Interviewer: What is the target?

Designer: It is a nitrogen fixation protein from Cyanophyceae, the cyanobacteria, or possibly one domain of it. The binder is a 93-residue minibinder.

Interviewer: These are the starting sequences.

Target: MGTAGHFSQRLIMKEISTDKTTLCPSARPESENSVVFGVISGTVAEPRVAYLKQPQPITDELIAKTSPITPAEIFRTAAPCAATGCQHFDGKNCSLATRIVADFPTVTEELPPCSIRRDCRWWQQEGKVACMRCPQVITDNYNPSELAAKVALPNKH

Binder: QNNVVEPPRELIESYAEFARDAIEALDERRPRLKEKDEETREEVYELFDRMGEVAESVVEEYQRRDEEIDLETLAELSLKQELLRRILDRLEQ

Predicted starting complex, target first:
């Protein structure tokens, strides 16, 4: 336990260790420190994202106003990557990002104007190939396609 | 100073009116959708597509003006679009 001062320093070290700026672009809006970085738009046949120039924090009022759906069905939301606390993290990589790149089709021909790219786990791990598939991802999809549901499953091993 | 480019309030209100009219048009067409009338289905998909374009246009206008985006207003527009999508998904089951 140590002294009170060392206790505070230990908590600060833990926060620094777990408070990396790396973001998950498929976070739930209820996550701590979540932000909106895009608005889900486009058509049924061609889903798109209207990207925000700056991420906007998510408030409890926004979550309540979207009931009975969640903001994740209409916004793209991001939050700090939980890393070892996330079911998709395999100790080194985000396996969800791996599956999205492997299984989803490209839905854009150009790199989207994403405001969180610099800190995005999927960008850091996969680069532009993840970004070109990202607009079709809906974190909390009410009625996902069979492909989307399969990709969302965590690693079995 | 410059009043040439007003805030997107009028744009948002016009599109909110459009979204309301689209939901009402869907409700009027619900019996034909249940009968799987293809023309009616195409009309509803067209409304959905236009609502998605509206949401995108609103975001672009806010950002063109370098204004803070009103997420609650955008949520209202996007919520109507998502509810329409859910109705379409149910009718296709």

Which site are we discussing?

Designer: It spans target strands carrying V39, S41, A50 and Y51, helices carrying L62, K65, E73 and I74, and loops that include V44, K53, I69 and Y142. Every structure and binding change here comes from a computer's assessment of predicted interfaces, and none is measured.

Interviewer: We call the best design so far the reference, and each step modifies it. What is the expected effect of E68→R on binding?

Designer: It is expected to enhance binding, and this variant becomes the reference. The starting design has no reliable placement on the target, whereas this one settles into position. Yet R68, in a binder loop, only grazes target Q56 and P57. Reversing the charge may help, but such faint contact does not explain the gain.

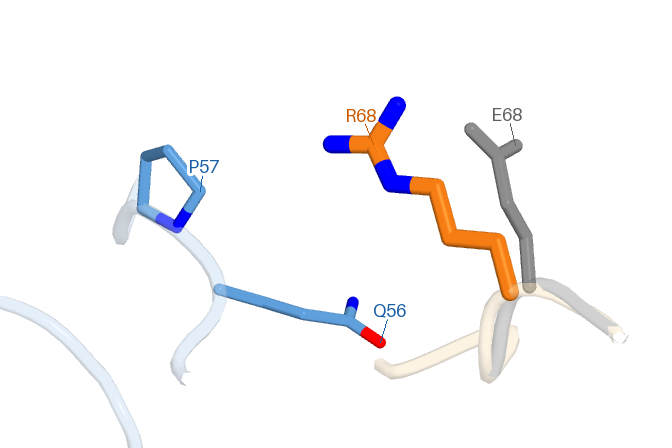
E68→R is shown near target Q56 and P57, with the old side chain gray, the new one orange and target residues blue, as in all the close-ups. Dashes in these pictures mark polar contacts in a single prediction; a bond that most other predictions lack is treated as absent in the text.

Interviewer: If the reference acquires E56→Y, which way would binding move?

Designer: Probably nowhere, so the reference stays. In the binder's second helix, E56 hydrogen-bonds to target S41 and forms a salt bridge with target R48. Tyrosine finds no lasting partner, and the binder shifts. Binder V59 and Q63 lose contacts around target A50 to K53, while binder N2, V5 and E6 reach target Q56, L52 and K53, respectively. These gains may offset the losses.

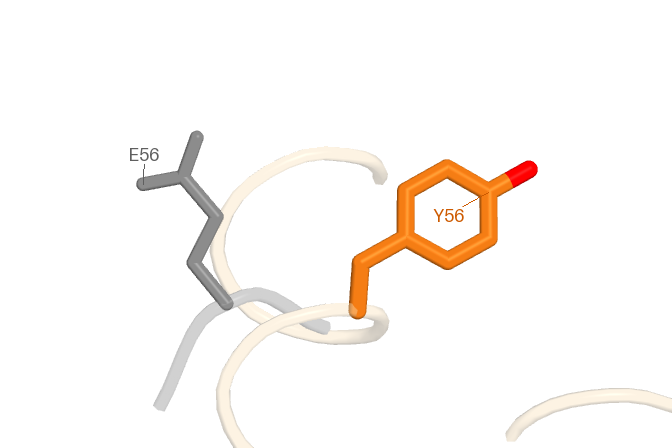
E56→Y is shown with the old binder laid onto the new pose and no target residue close enough to draw.

Interviewer: What does E72→I + L74→W do to affinity?

Designer: It lowers predicted affinity sharply, and we keep neither substitution. Both sit in the binder's third helix, where E72 rests against target L62 and K65 and L74 brushes target V39. The variant has no credible placement. Tryptophan may be too bulky, or isoleucine a poor neighbor for the lysine, but this pair cannot tell us which.

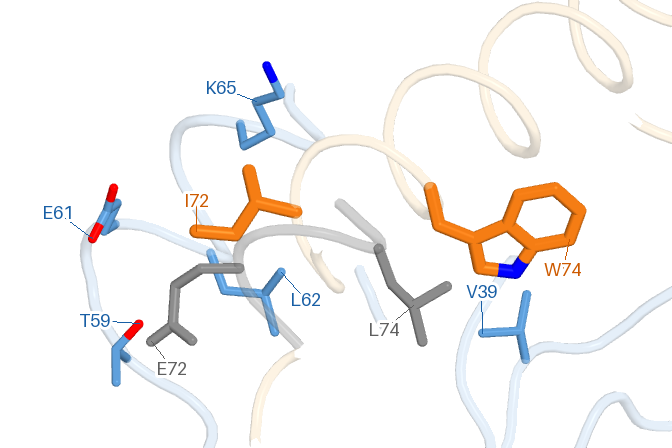
E72→I + L74→W is shown with target V39, T59, E61, L62 and K65.

Interviewer: Is binding gained or reduced with R68→Y + S78→E?

Designer: Greatly reduced, by prediction, so the reference stands. Again the binder cannot be placed with confidence. S78, in its third helix, lies against target I74, and a larger, charged glutamate plausibly fits badly on that hydrophobic surface. However, the variant also removes the arginine near target Q56 and P57, so either substitution could be responsible.

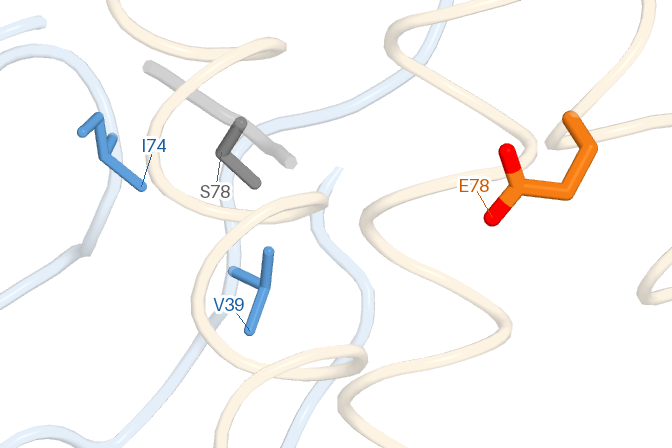
S78→E is shown with target V39 and I74, the variant laid onto the earlier design's pose.

Interviewer: What would you expect from D21→E + Q63→N?

Designer: Stronger binding, probably, and both are carried forward. Position 21, in the binder's first helix, has no stable target contact either way. In the second helix, N63 preserves glutamine's hydrogen bonds to the backbone of target Y51 and K53 and its packing against L52 and K53. Elsewhere, binder D49 gains a salt bridge with target R48, and binder D66 gains one with K53 and a backbone hydrogen bond to Q54. The shorter amide may draw the surfaces together, though its effect is not isolated.

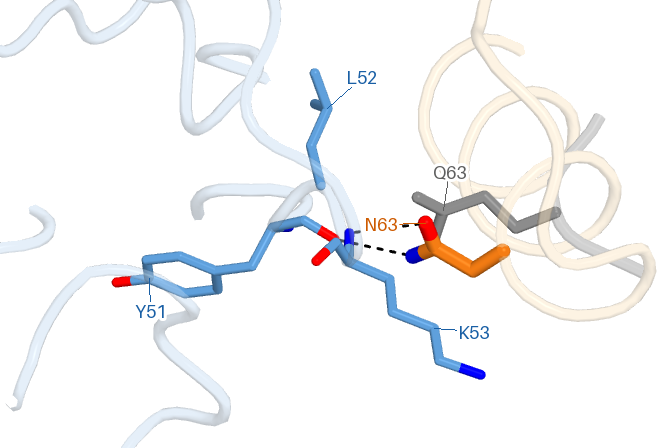
Q63→N is shown with target Y51, L52 and K53.

Interviewer: Does the D49→S + E56→N variant lose affinity?

Designer: No, predicted affinity is preserved, and the reference is unchanged. Both second-helix positions give up salt bridges to target R48. N56 loses some packing but keeps the hydrogen bond to target S41, while S49 makes no lasting contact. Removing D49 also removes a negative charge close to target E46, which may compensate. The bridges to R48 look dispensable.

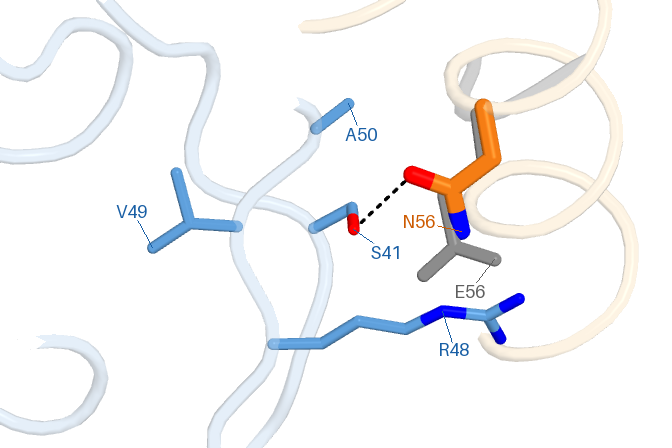
E56→N is shown with target S41, R48, V49 and A50.

Interviewer: What effect should E56→Y + D66→H have?

Designer: It is expected to diminish binding, so neither is kept. Y56 leans on target A50 but loses the links to S41 and R48. In the binder's loop, H66 still touches and hydrogen-bonds to target K53, but aspartate's salt bridge and its bonds to Q54 disappear. Binder D49 also loses its bridge to R48. Tyrosine alone is neutral on an earlier reference, which casts suspicion on histidine, though the background differs here.

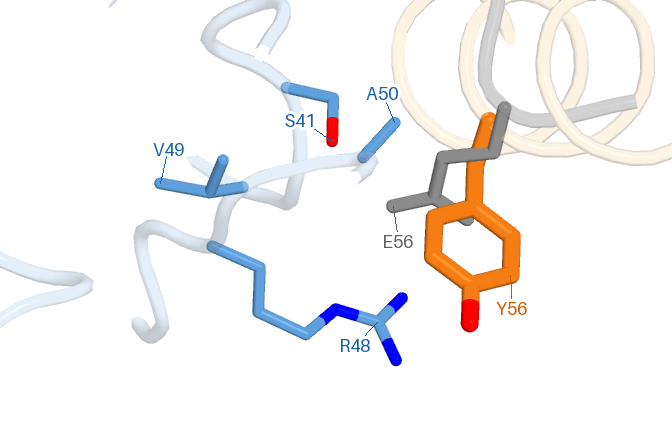
E56→Y is shown with target S41, R48, V49 and A50.

Interviewer: Suppose the reference acquires E67→L + R68→M. Where does binding go?

Designer: Downward, most likely, and we leave both behind. The original loop residues skim the target around Q54 to P57, and their hydrophobic replacements make no sustained contact. The binder moves, bringing its V5, E6 and L11 onto the target while breaking the bond from its E56 to target S41 and the bridge from its D49 to R48. Perhaps the charged loop helps set the orientation despite touching so little.

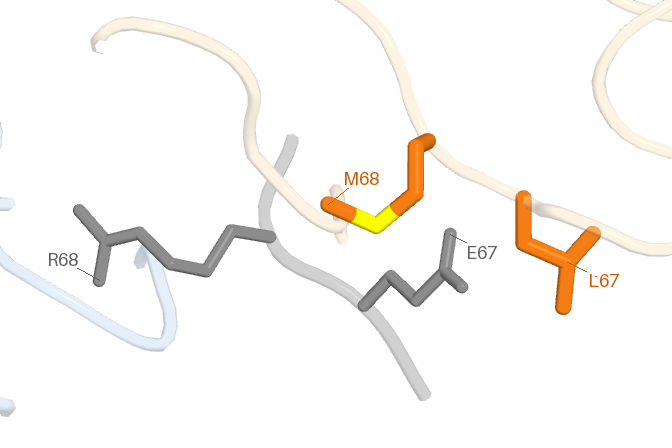
E67→L + R68→M is shown with the old binder laid onto the new pose and no target residue close enough to draw.

Interviewer: What does F48→H + E56→D do to affinity?

Designer: It raises predicted affinity, giving a new reference. F48 has no regular target partner, but H48 nestles against target T43 and V44. Nearby on the second helix, binder Y45 meets V44, and binder D49 touches T43 and hydrogen-bonds to V44's backbone. D56 keeps the hydrogen bond to target S41. The salt bridges to target R48 go, as does binder N63's packing with L52. Engaging the target loop plausibly outweighs those losses, but neither substitution can take sole credit.

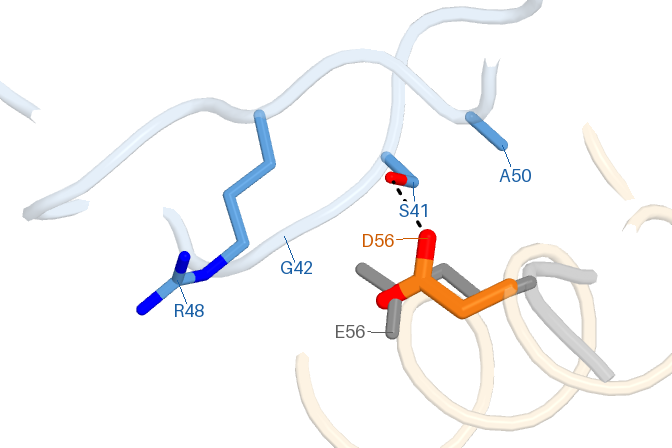
E56→D is shown with target S41, G42, R48 and A50.

Interviewer: Is binding gained or reduced with R85→A?

Designer: Reduced, in the prediction, so arginine stays. From the binder's third helix, R85 forms a salt bridge with target E73. Alanine is short and uncharged and makes no steady contact. As this is a single substitution, it suggests that a long, positive side chain is useful here.

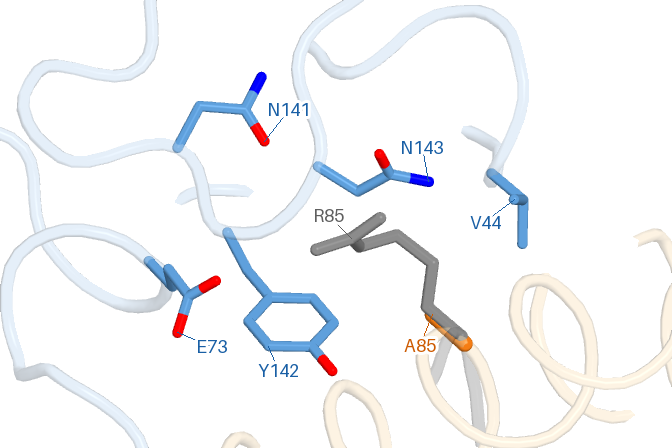
R85→A is shown with target V44, E73, N141, Y142 and N143.

Interviewer: What would you expect if E82→G were applied?

Designer: Roughly unchanged binding, probably, and we do not adopt it. E82, also in the third helix, lies against target I69 and E73, bringing two negative charges together. Glycine removes that repulsion but hardly reaches I69. Binder V59 gains contact with target V39, while binder Q81 loses its hydrogen bond to the backbone of G42. The effects may simply cancel.

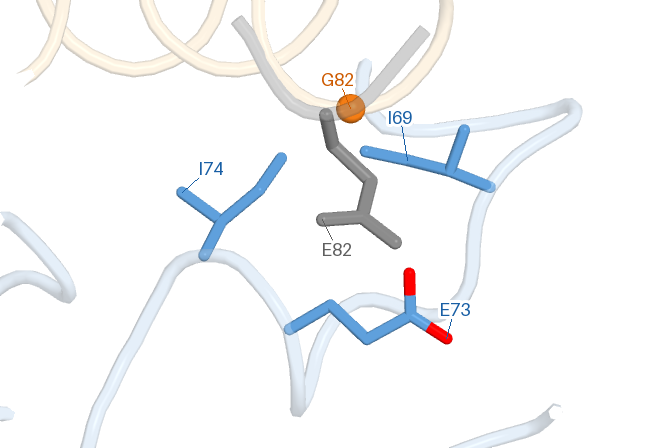
E82→G is shown with target I69, E73 and I74.

Interviewer: Does the A55→I + Q81→R variant lose affinity?

Designer: No, it is predicted to gain affinity and becomes the reference. In the second helix, A55 only brushes target S41 and A50, whereas the larger isoleucine sits against V39 and S41. In the third, R81 retains the hydrogen bond to target G42's backbone and adds packing against S41. Binder D89 also picks up target N143, although binder E72 loses a salt bridge with K65 and binder E82 and L83 lose some packing. Fuller coverage around S41 is a likely reason, with the contributions unseparated.

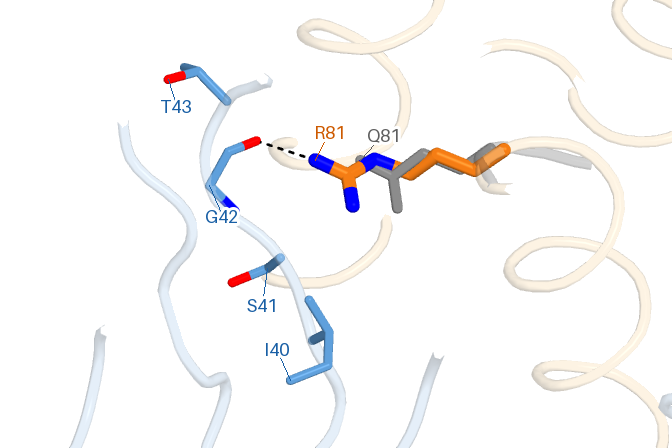
Q81→R is shown with target I40, S41, G42 and T43.

Interviewer: What is the expected effect of I69→V + L79→Q?

Designer: It is expected to have essentially no effect, so the reference holds. In the binder's loop, V69 keeps isoleucine's contact with target L52 and its backbone hydrogen bond to Q56. In the third helix, Q79 rests on target T66 and I69 as leucine does, adding a hydrogen bond to the backbone of S67. Binder E76 gains a salt bridge with target K65, and binder L83 and R86 meet target I69, yet these additions bring no clear benefit.

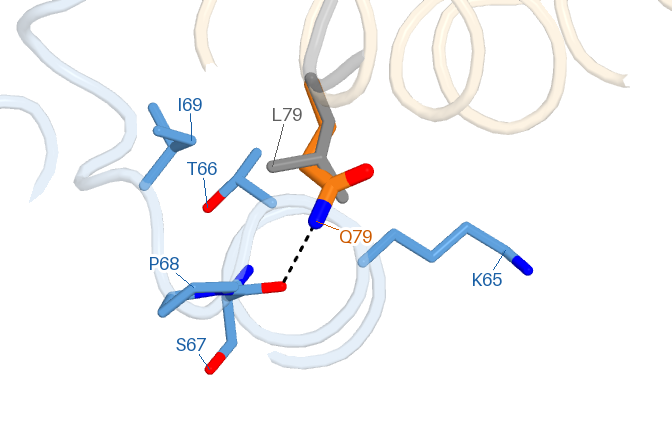
L79→Q is shown with target K65, T66, S67, P68 and I69.

Interviewer: If the reference acquires E72→R, which way would binding move?

Designer: Downward, most likely, so glutamate remains. E72 now only skims target T59, E61, L62 and K65. Arginine lies against E61 and K65 and forms a salt bridge with E61, which looks attractive. Bringing its positive charge beside K65 may cost more than the bridge returns, but the contacts alone do not explain the decline.

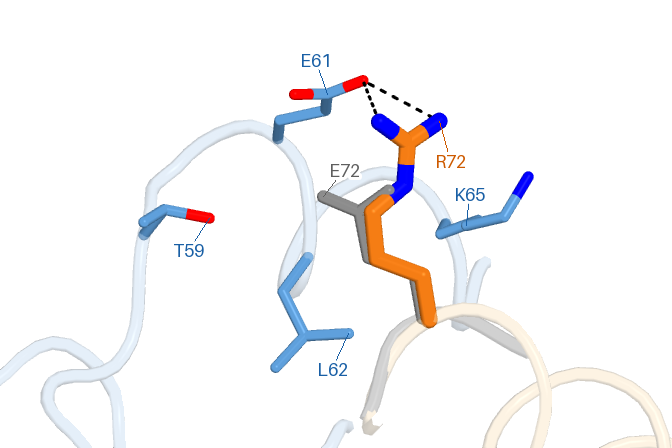
E72→R is shown with target T59, E61, L62 and K65.

Interviewer: What does L79→Q alone do to affinity?

Designer: Nothing meaningful; predicted affinity holds steady, and leucine stays. Glutamine again keeps the contacts with target T66 and I69 and bonds to S67's backbone. Binder E82 gains contact with target I74, and binder L83 and R86 with I69. The new hydrogen bond may merely repay the cost of taking a polar group out of water.

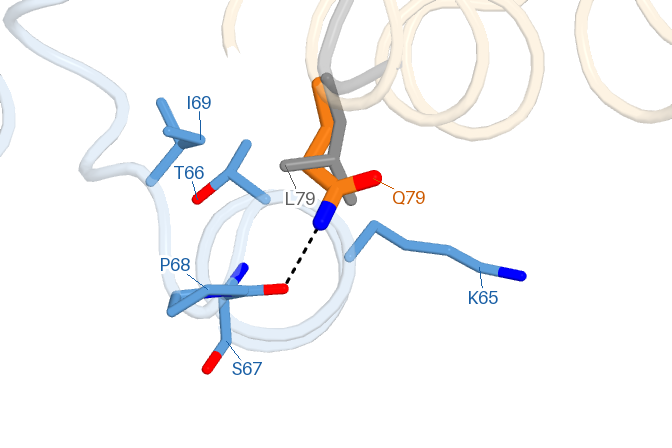
L79→Q is shown with target K65, T66, S67, P68 and I69.

Interviewer: Which design is best overall?

Designer: The one carrying D21→E + F48→H + A55→I + E56→D + Q63→N + E68→R + Q81→R. It is predicted to bind far better than the start, with a confidently modelled interface.

Its sequence is: QNNVVEPPRELIESYAEFAREAIEALDERRPRLKEKDEETREEVYELHDRMGEVIDSVVEEYNRRDERIDLETLAELSLKRELLRRILDRLEQ

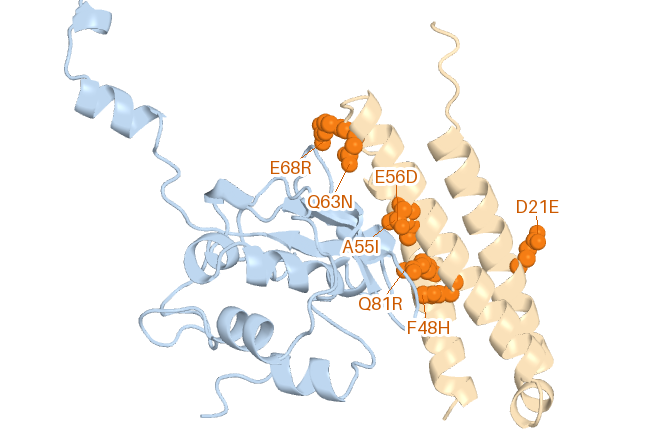
The whole final complex is shown with the target pale blue, the binder pale orange and side chains that differ from the start as orange spheres.

Interviewer: What does this target want from a binder?

Designer: The predictions favor two helices and their connecting loop, combining hydrophobic packing with hydrogen bonds to the target's backbone. On the second helix, Y45, H48 and D49 cover target T43 and V44, and nonpolar I55 and V59 cover V39, A50 and L52. Short polar side chains suit position 56, facing target S41, and position 63, facing the backbone of Y51 and K53. In the loop, the predictions favor acidic D66 beside target K53, a branched hydrophobic residue at 69 and arginine at 68.

On the third helix, L71 and L74 supply hydrophobic contact, while small A75 and S78 fit against target F75 and I74. Position 79 accepts leucine or glutamine. R81 reaches target G42, R85 and R86 lie against Y142, R86 pairs with E73, and D89 bonds to N143.

The predictions argue against alanine at 85 and arginine at 72. With less certainty, because the substitutions come in pairs, they also discourage bulk at 74, a large acid at 78, histidine at 66 and hydrophobic residues at 67 and 68. An extra salt bridge or hydrogen bond does not by itself ensure better predicted binding.